Nanobody substitutions against an AlpA family protein

The nanobody covers a surface of helices and adjoining loops on an AlpA family phage regulatory protein from Neisseriaceae. All structures and outcomes here are computed, and none is measured.

Target sequence: MENISIRMLRLPDVMAVTGLSRAAIYAKNNPKDKARFDADFPQRVQLSANAVAWPSDGLQAWLDKRIAASRKQHQQGAAA

Starting nanobody: QVQLQESGGGLVQAGGSLRLSCAASGSISNRTLMGWYRQAPGKQRELLASIWIAGLERYADSVKDRFTISRDNAKNTVYLQINSLKPEDTAVYYCNSDNFRNGIVVDDYWGQGTQVTVSS

Structure prediction before any mutation:
């Protein structure tokens, strides 16, 4: 998939798009949290001293893997 | 629960255009992902385009210069503009919607499909 637009998404949009909690999103970015760190999840970018955002292209790629796994598990709905 | 219904398919000459519509029975304003797929006989269903709740759009490389997805939340409708059609675009076109909970696909809804046939 190719993105036509790339945006820097703030936390409320990341939560809305992924269904993840604030804590889960930050845990996915934290390599020291060995149980919840997710190297495939996009790393946040510091926009200013008090503002961070996540790049939309990385987030969409991460979600694409989730969608593909869901489709494979269902195998077009017929195989269950 | 949301029901999806595609329309706008039909027979069109190569080089022509169609606008497909996906009407939802309920609000789509909080649906995380709306997408268009197609399936030709004997082939696997393929993702063509998706549009996310923040208006972010994605396209398959095979269609990126010819297809445009858009979303009208006030009308609870998602559109796929399909231009410069080729005989190989002949397929049943499906609308899909997904939400996500904890990064997992939930509330996966599909329409019944609309046939697009492209003649030379």
């Amino acid at each position: 998939m190719e993105n036509i637009s790339i945006r820097m998404l703030r936390l409320p949009d990341v939560m809305a798009v992924t269904g993840l909690s604030r804590a889960a999103i930050y845990a996915k970015n934290n390599p020291k949290d060995k149980a919840r760190f997710d190297a495939d999840f996009p790393q946040r970018v510091q926009l200013s001293a008090n503002a961070v955002a996540w790049p939309s292209d990385g987030l969409q790629a991460w979600l694409d893997k989730r969608i593909a796994a869901s489709r494979k598990q269902h195998q077009q709905g017929a195989a269950a | 629960q949301v029901q999806l219904q595609e329309s706008g398919g039909g027979l069109v000459q190569a080089g022509g255009s169609l606008r497909l519509s996906c009407a939802a029975s309920g609000s789509i304003s909080n649906r995380t992902l709306m997408g268009w797929y197609r399936q030709a006989p004997g082939k696997q269903r393929e993702l063509l385009a998706s549009i996310w709740i923040a208006g972010l759009e994605r396209y398959a490389d095979s269609v990126k210069d010819r297809f445009t997805i858009s979303r009208d939340n006030a009308k609870n409708t998602v559109y796929l503009q399909i231009n410069s059609l080729k005989p190989e675009d002949t397929a049943v076109y499906y609308c899909n919607s997904d939400n996500f909970r904890n990064g997992i696909v939930v509330d996966d809804y599909w329409g019944q499909g609309t046939q697009v046939t492209v003649s030379s």

Numbering runs sequentially along each chain, without an antibody scheme. Substitutions are always in the binder. Each mutant is built on and compared with the reference, the best design so far.

Q: In CDR2, R58 packs against target M1, N3 and Q60, hydrogen-bonds to N3 and forms a salt bridge with D64. Y59 pairs backbones with target E2 and touches I4. Would R58N with Y59I strengthen predicted binding?

A: No, it would weaken greatly, leaving no reliable pose. Asparagine lacks arginine's reach and charge, but either substitution could be responsible.

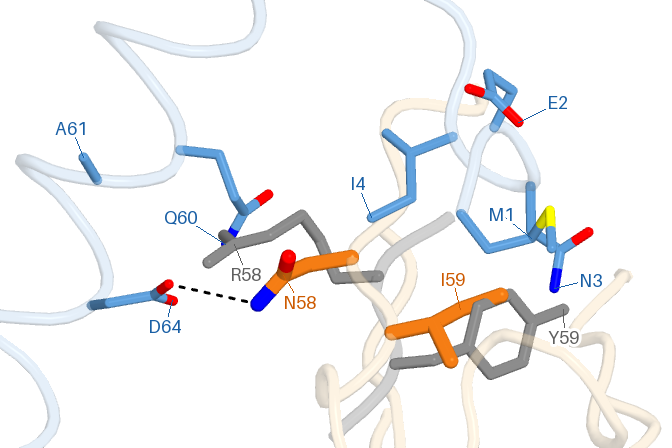
R58N and Y59I near target M1 to I4, Q60 and D64, with old side chains gray, new ones orange and target residues blue. Here and below, any dashes link polar atoms that lie close in one sampled model; the text counts only contacts that most of the models share.

Q: N96 in CDR3 hydrogen-bonds to target R71. Does N96I improve predicted affinity?

A: No, predicted affinity drops sharply, and the placement becomes uncertain. Isoleucine cannot accept a hydrogen bond, so it probably makes a poor neighbour for the charged arginine.

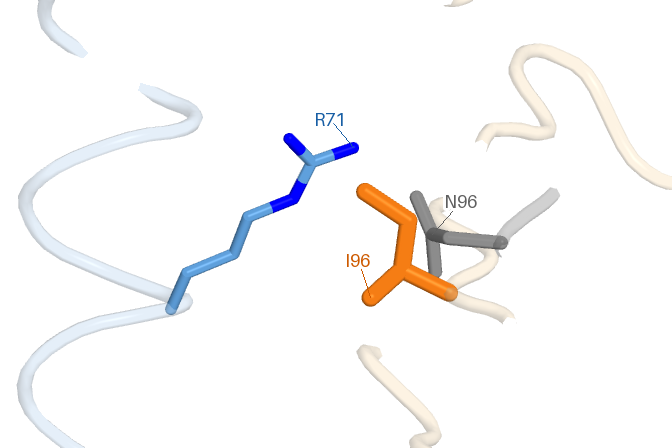
N96I beside target R71.

Q: R58 reaches target M1, N3, Q60 and D64. Is the R58T mutant expected to hold on as well as the reference?

A: No, it is predicted to hold on far less well, with no dependable pose. This substitution stands alone, suggesting that a short, neutral side chain cannot replace arginine's packing and salt bridge.

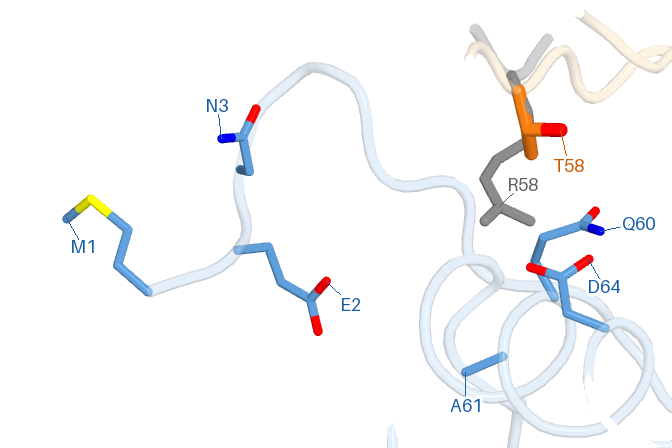
R58T with target M1, N3, Q60 and D64.

Q: V105 in CDR3 rests against target I67 and S70. Does V105T leave predicted binding intact?

A: No, it impairs it severely, and no trustworthy pose emerges. Threonine keeps valine's shape but swaps a methyl for a hydroxyl, which likely suits the nonpolar I67 poorly.

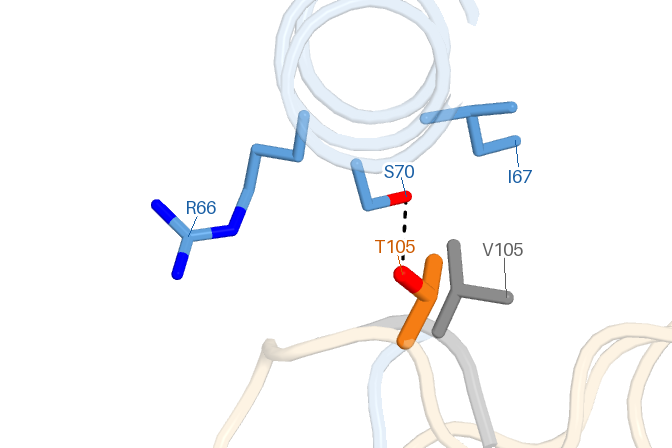
V105T near target R66, I67 and S70.

Q: T32 in CDR1 hydrogen-bonds to the backbone of target A16 and touches V17, while F100 in CDR3 packs against target T18, L63 and I67. With T32R and F100L, would modelled binding get stronger?

A: No, it would be much weaker, with no settled pose. Arginine may crowd the helix, or leucine may fill less of the hydrophobic patch; the effects cannot be separated.

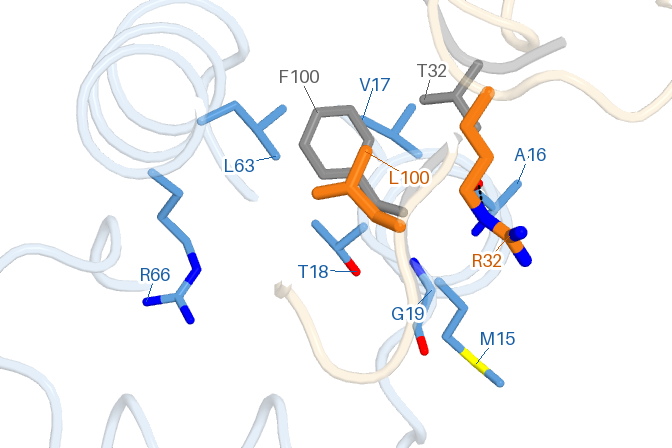
T32R and F100L with target A16, V17, T18 and L63.

Q: T32 contacts target A16 and V17, whereas R101 in CDR3 only grazes target T18 and G19. Is affinity expected to improve with T32F and R101Y?

A: No, expected affinity falls steeply, and the pose is unresolved. Both bulky replacements for T32 accompany large losses, hinting at limited room, though neither is tested alone.

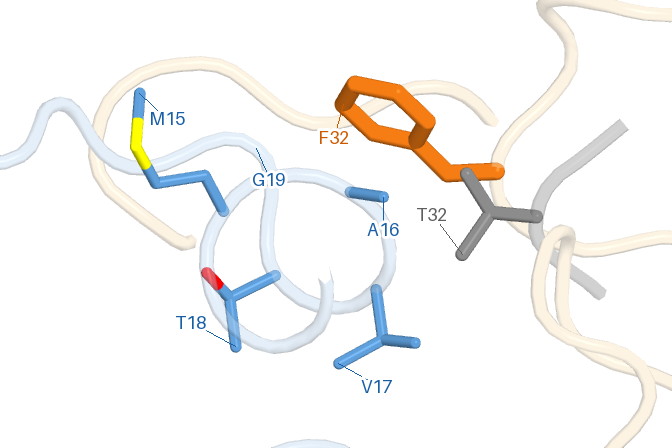
T32F beside target A16, V17 and T18.

Q: S50 in CDR2 brushes target M1, and R101 brushes target T18 and G19. Does the S50G, R101F mutant keep its predicted hold?

A: No, its predicted hold is far weaker, and it cannot be placed with confidence. Such faint original contacts do not explain the loss.

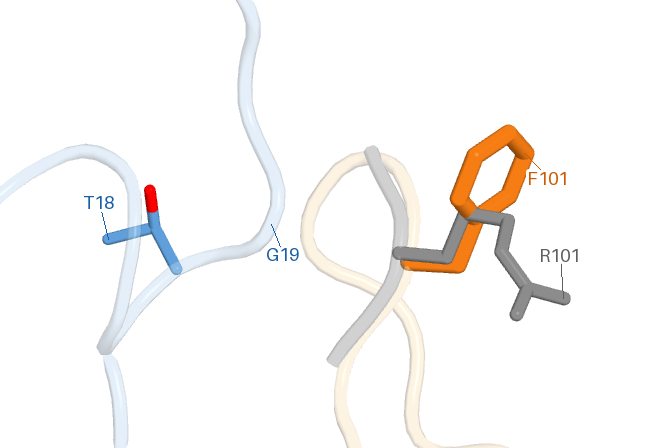
R101F near target T18 and G19.

Q: W52 in CDR2 lies against target V17, Q60 and L63, and G103 in CDR3 makes a backbone hydrogen bond with target T18. Do W52L and G103T preserve modelled binding?

A: No, they damage it badly, leaving no credible pose. Leucine offers less surface than tryptophan, and threonine may obstruct the close backbone approach that glycine allows. Either could account for the result.

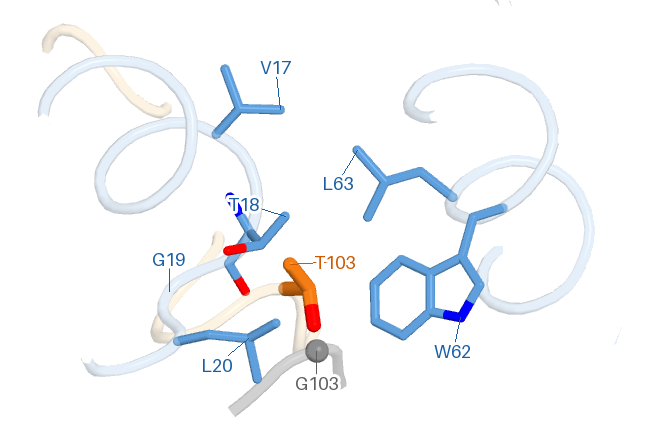
G103T laid onto the reference pose, with target V17, T18, G19 and L63.

Q: R58 forms a salt bridge with target D64, and D98 in CDR3 forms one with target R71. If the binder carried R58V and D98E, would predicted binding strengthen?

A: No, it would weaken greatly, with no reliable placement. Glutamate keeps the charge at 98, while valine removes it at 58. The loss fits the other R58 mutants, although D98E may contribute.

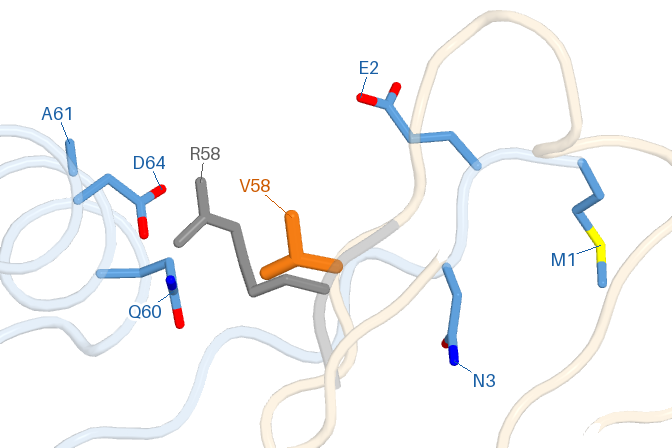
R58V with target M1, N3, Q60 and D64.

Q: A54 in CDR2 hydrogen-bonds through its backbone to target R7. Does A54I raise computed affinity?

A: Yes, computed affinity improves. I54 keeps that bond and adds packing against target L9, D13 and V17, probably covering surface that alanine cannot reach. Binder L56 stops packing on target S56, and binder K64 on target E2. This mutant becomes the reference.

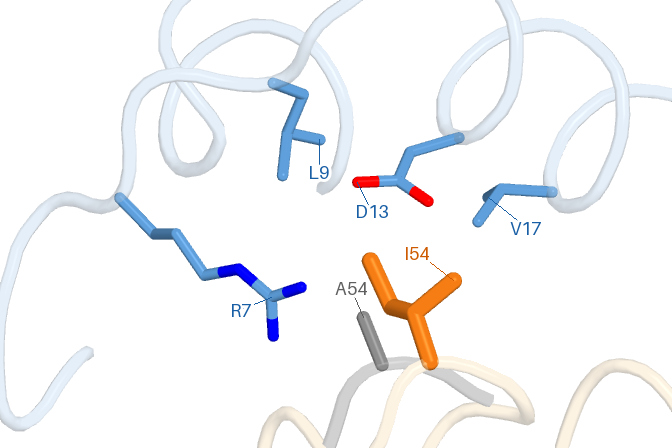
A54I with target R7, L9, D13 and V17.

Q: D98 pairs with target R71, while D107 in CDR3 has no lasting target contact. Is the D98T, D107E mutant expected to hold on as well as before?

A: Yes, and it is predicted to do better. T98 trades the salt bridge for packing on target I67, E107 makes no steady contact, and binder K64 loses its salt bridge to target E2. The new packing is a plausible cause, but neither substitution is isolated. Both carry forward.

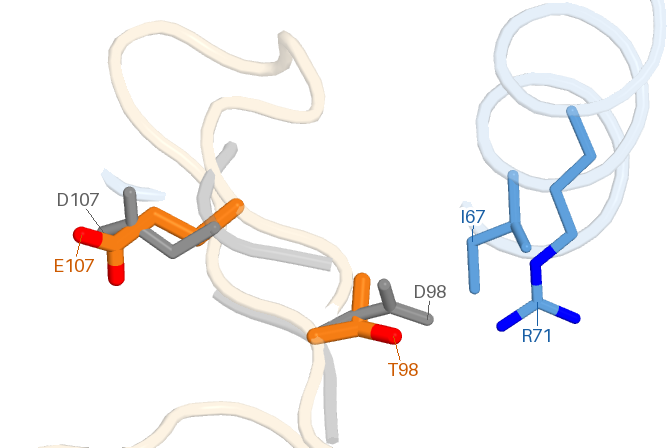
D98T and D107E with target I67 and R71.

Q: V105 packs against target I67 and S70. Does predicted binding survive V105I intact?

A: No, it is impaired. I105 touches the same residues, but binder T98 loses its contact with target I67. The extra carbon may disturb how the loop sits on the helix.

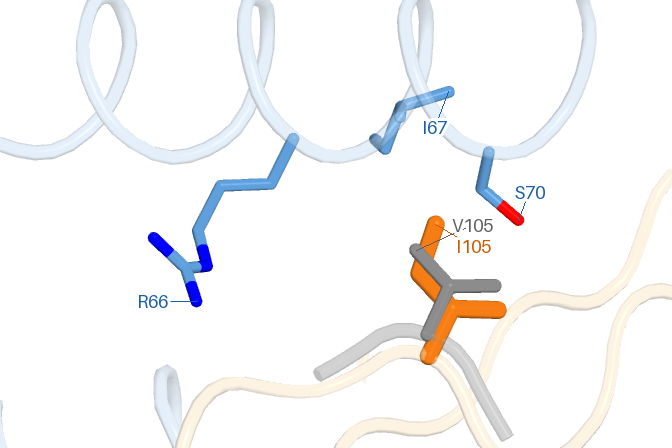
V105I beside target R66, I67 and S70.

Q: I104 in CDR3 has no persistent contact with the target. Would I104E make modelled binding stronger?

A: Yes, it would get stronger. E104 forms a salt bridge with target R66, so the gain likely comes from placing an acid within reach of that positive charge. This mutant is the new reference.

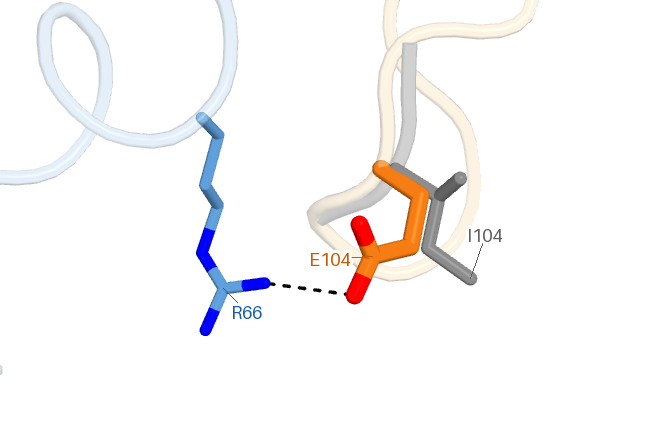
I104E with target R66.

Q: T98 rests on target I67. Is T98F predicted to improve affinity?

A: No, predicted affinity drops sharply. F98 still touches target I67, and binder I53 and F100 gain contacts with target V17 and R66 respectively, while binder W52 loses target L9. The ring may be too large here, unsettling the wider interface despite the added contacts.

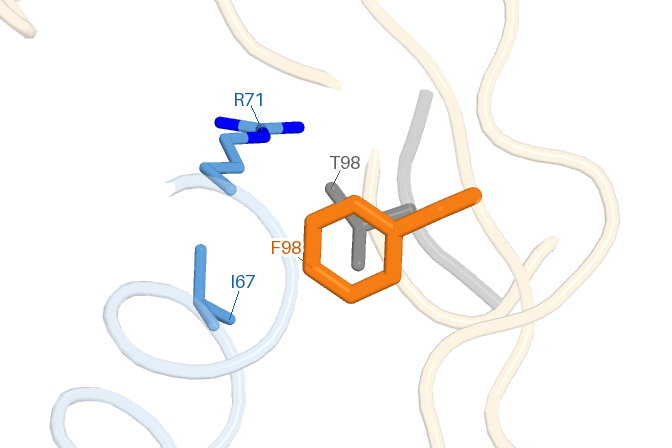
T98F near target I67 and R71.

Q: L56 in CDR2 packs on target R7, and V105 on target I67 and S70. Does the L56T, V105L mutant hold on as well in the prediction?

A: No, it holds on less well. T56 and the backbone of I54 gain hydrogen bonds to target R7. L105 keeps valine's partners, but binder T98 loses target I67. That lost packing may matter, though this pair alone cannot show which substitution is costly.

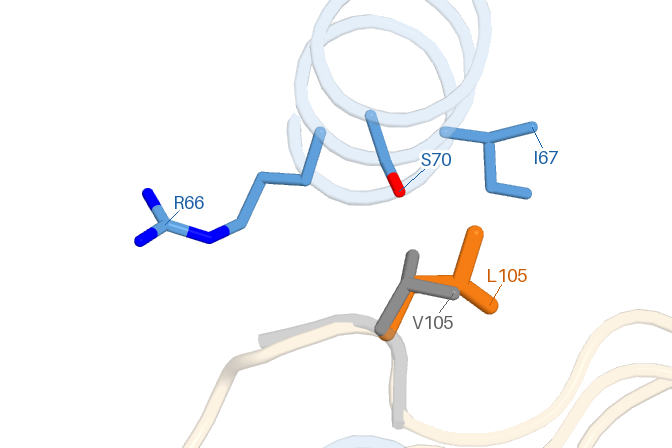
V105L with target R66, I67 and S70.

Q: V105 sits against target I67 and S70. Does V105L alone leave computed binding intact?

A: No, it impairs it. L105 retains both contacts, and binder T98 again loses target I67. V105L therefore suffices for a loss, leaving the effect of L56T unclear. Together with V105T and V105I, this suggests a site that needs both valine's size and its nonpolar character.

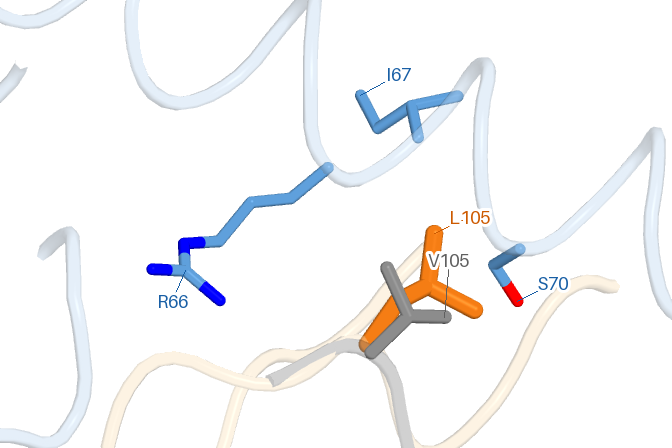
V105L alone, beside target R66, I67 and S70.

Q: F100 packs against target T18, L63 and I67. If the binder carried F100H, would predicted binding get stronger?

A: No, it would weaken greatly, and the pose shifts. H100 keeps target T18 and I67 and hydrogen-bonds to the backbone of V17, but loses L63. Despite some new contacts elsewhere, binder T32, Y37 and W52 lose contacts with target V17, R71 and L9 respectively. A smaller, more polar ring probably anchors less well on this hydrophobic patch.

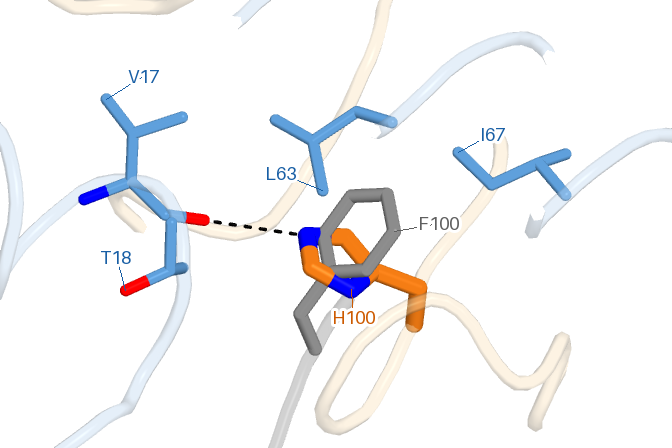
F100H with target V17, T18, L63 and I67.

The best design overall carries A54I, D98T, I104E and D107E. Its modelled interface is confident, and it is predicted to bind far better than the starting nanobody.

Final nanobody: QVQLQESGGGLVQAGGSLRLSCAASGSISNRTLMGWYRQAPGKQRELLASIWIIGLERYADSVKDRFTISRDNAKNTVYLQINSLKPEDTAVYYCNSTNFRNGEVVEDYWGQGTQVTVSS

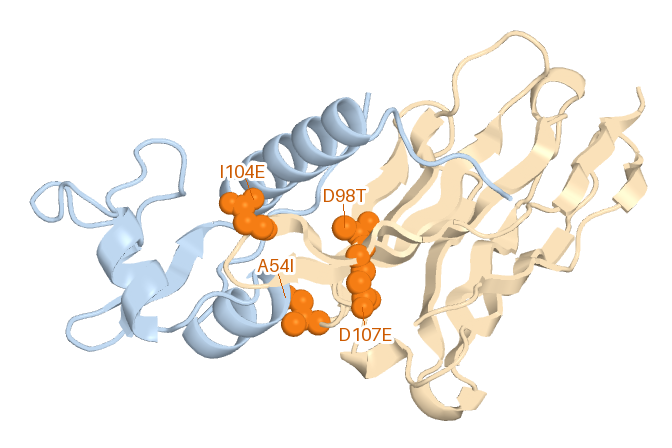
The final complex, with the target pale blue, the binder pale orange and side chains that differ from the start as orange spheres.

The predictions favor well-fitted nonpolar packing flanked by complementary charges. Binder F100 covers target T18, L63 and I67, while V105 and the compact T98 also meet I67. Binder I54 covers target D13 and V17, and W52 lies across target L9, V17, L59 and Q60. Around this packing, the favored arrangement has binder R58 opposite target D64, E104 opposite target R66, and Y37, N96 and D108 offering polar or acidic partners to target R71. Binder N102 and G103 pair backbones with target G19 and T18.

The predictions argue against short, neutral residues at binder position 58, isoleucine at 96, a bulky ring at 98, histidine at 100, and anything tried in place of valine at 105. Keeping T32, W52 and G103 also looks prudent, although these are changed only in combinations.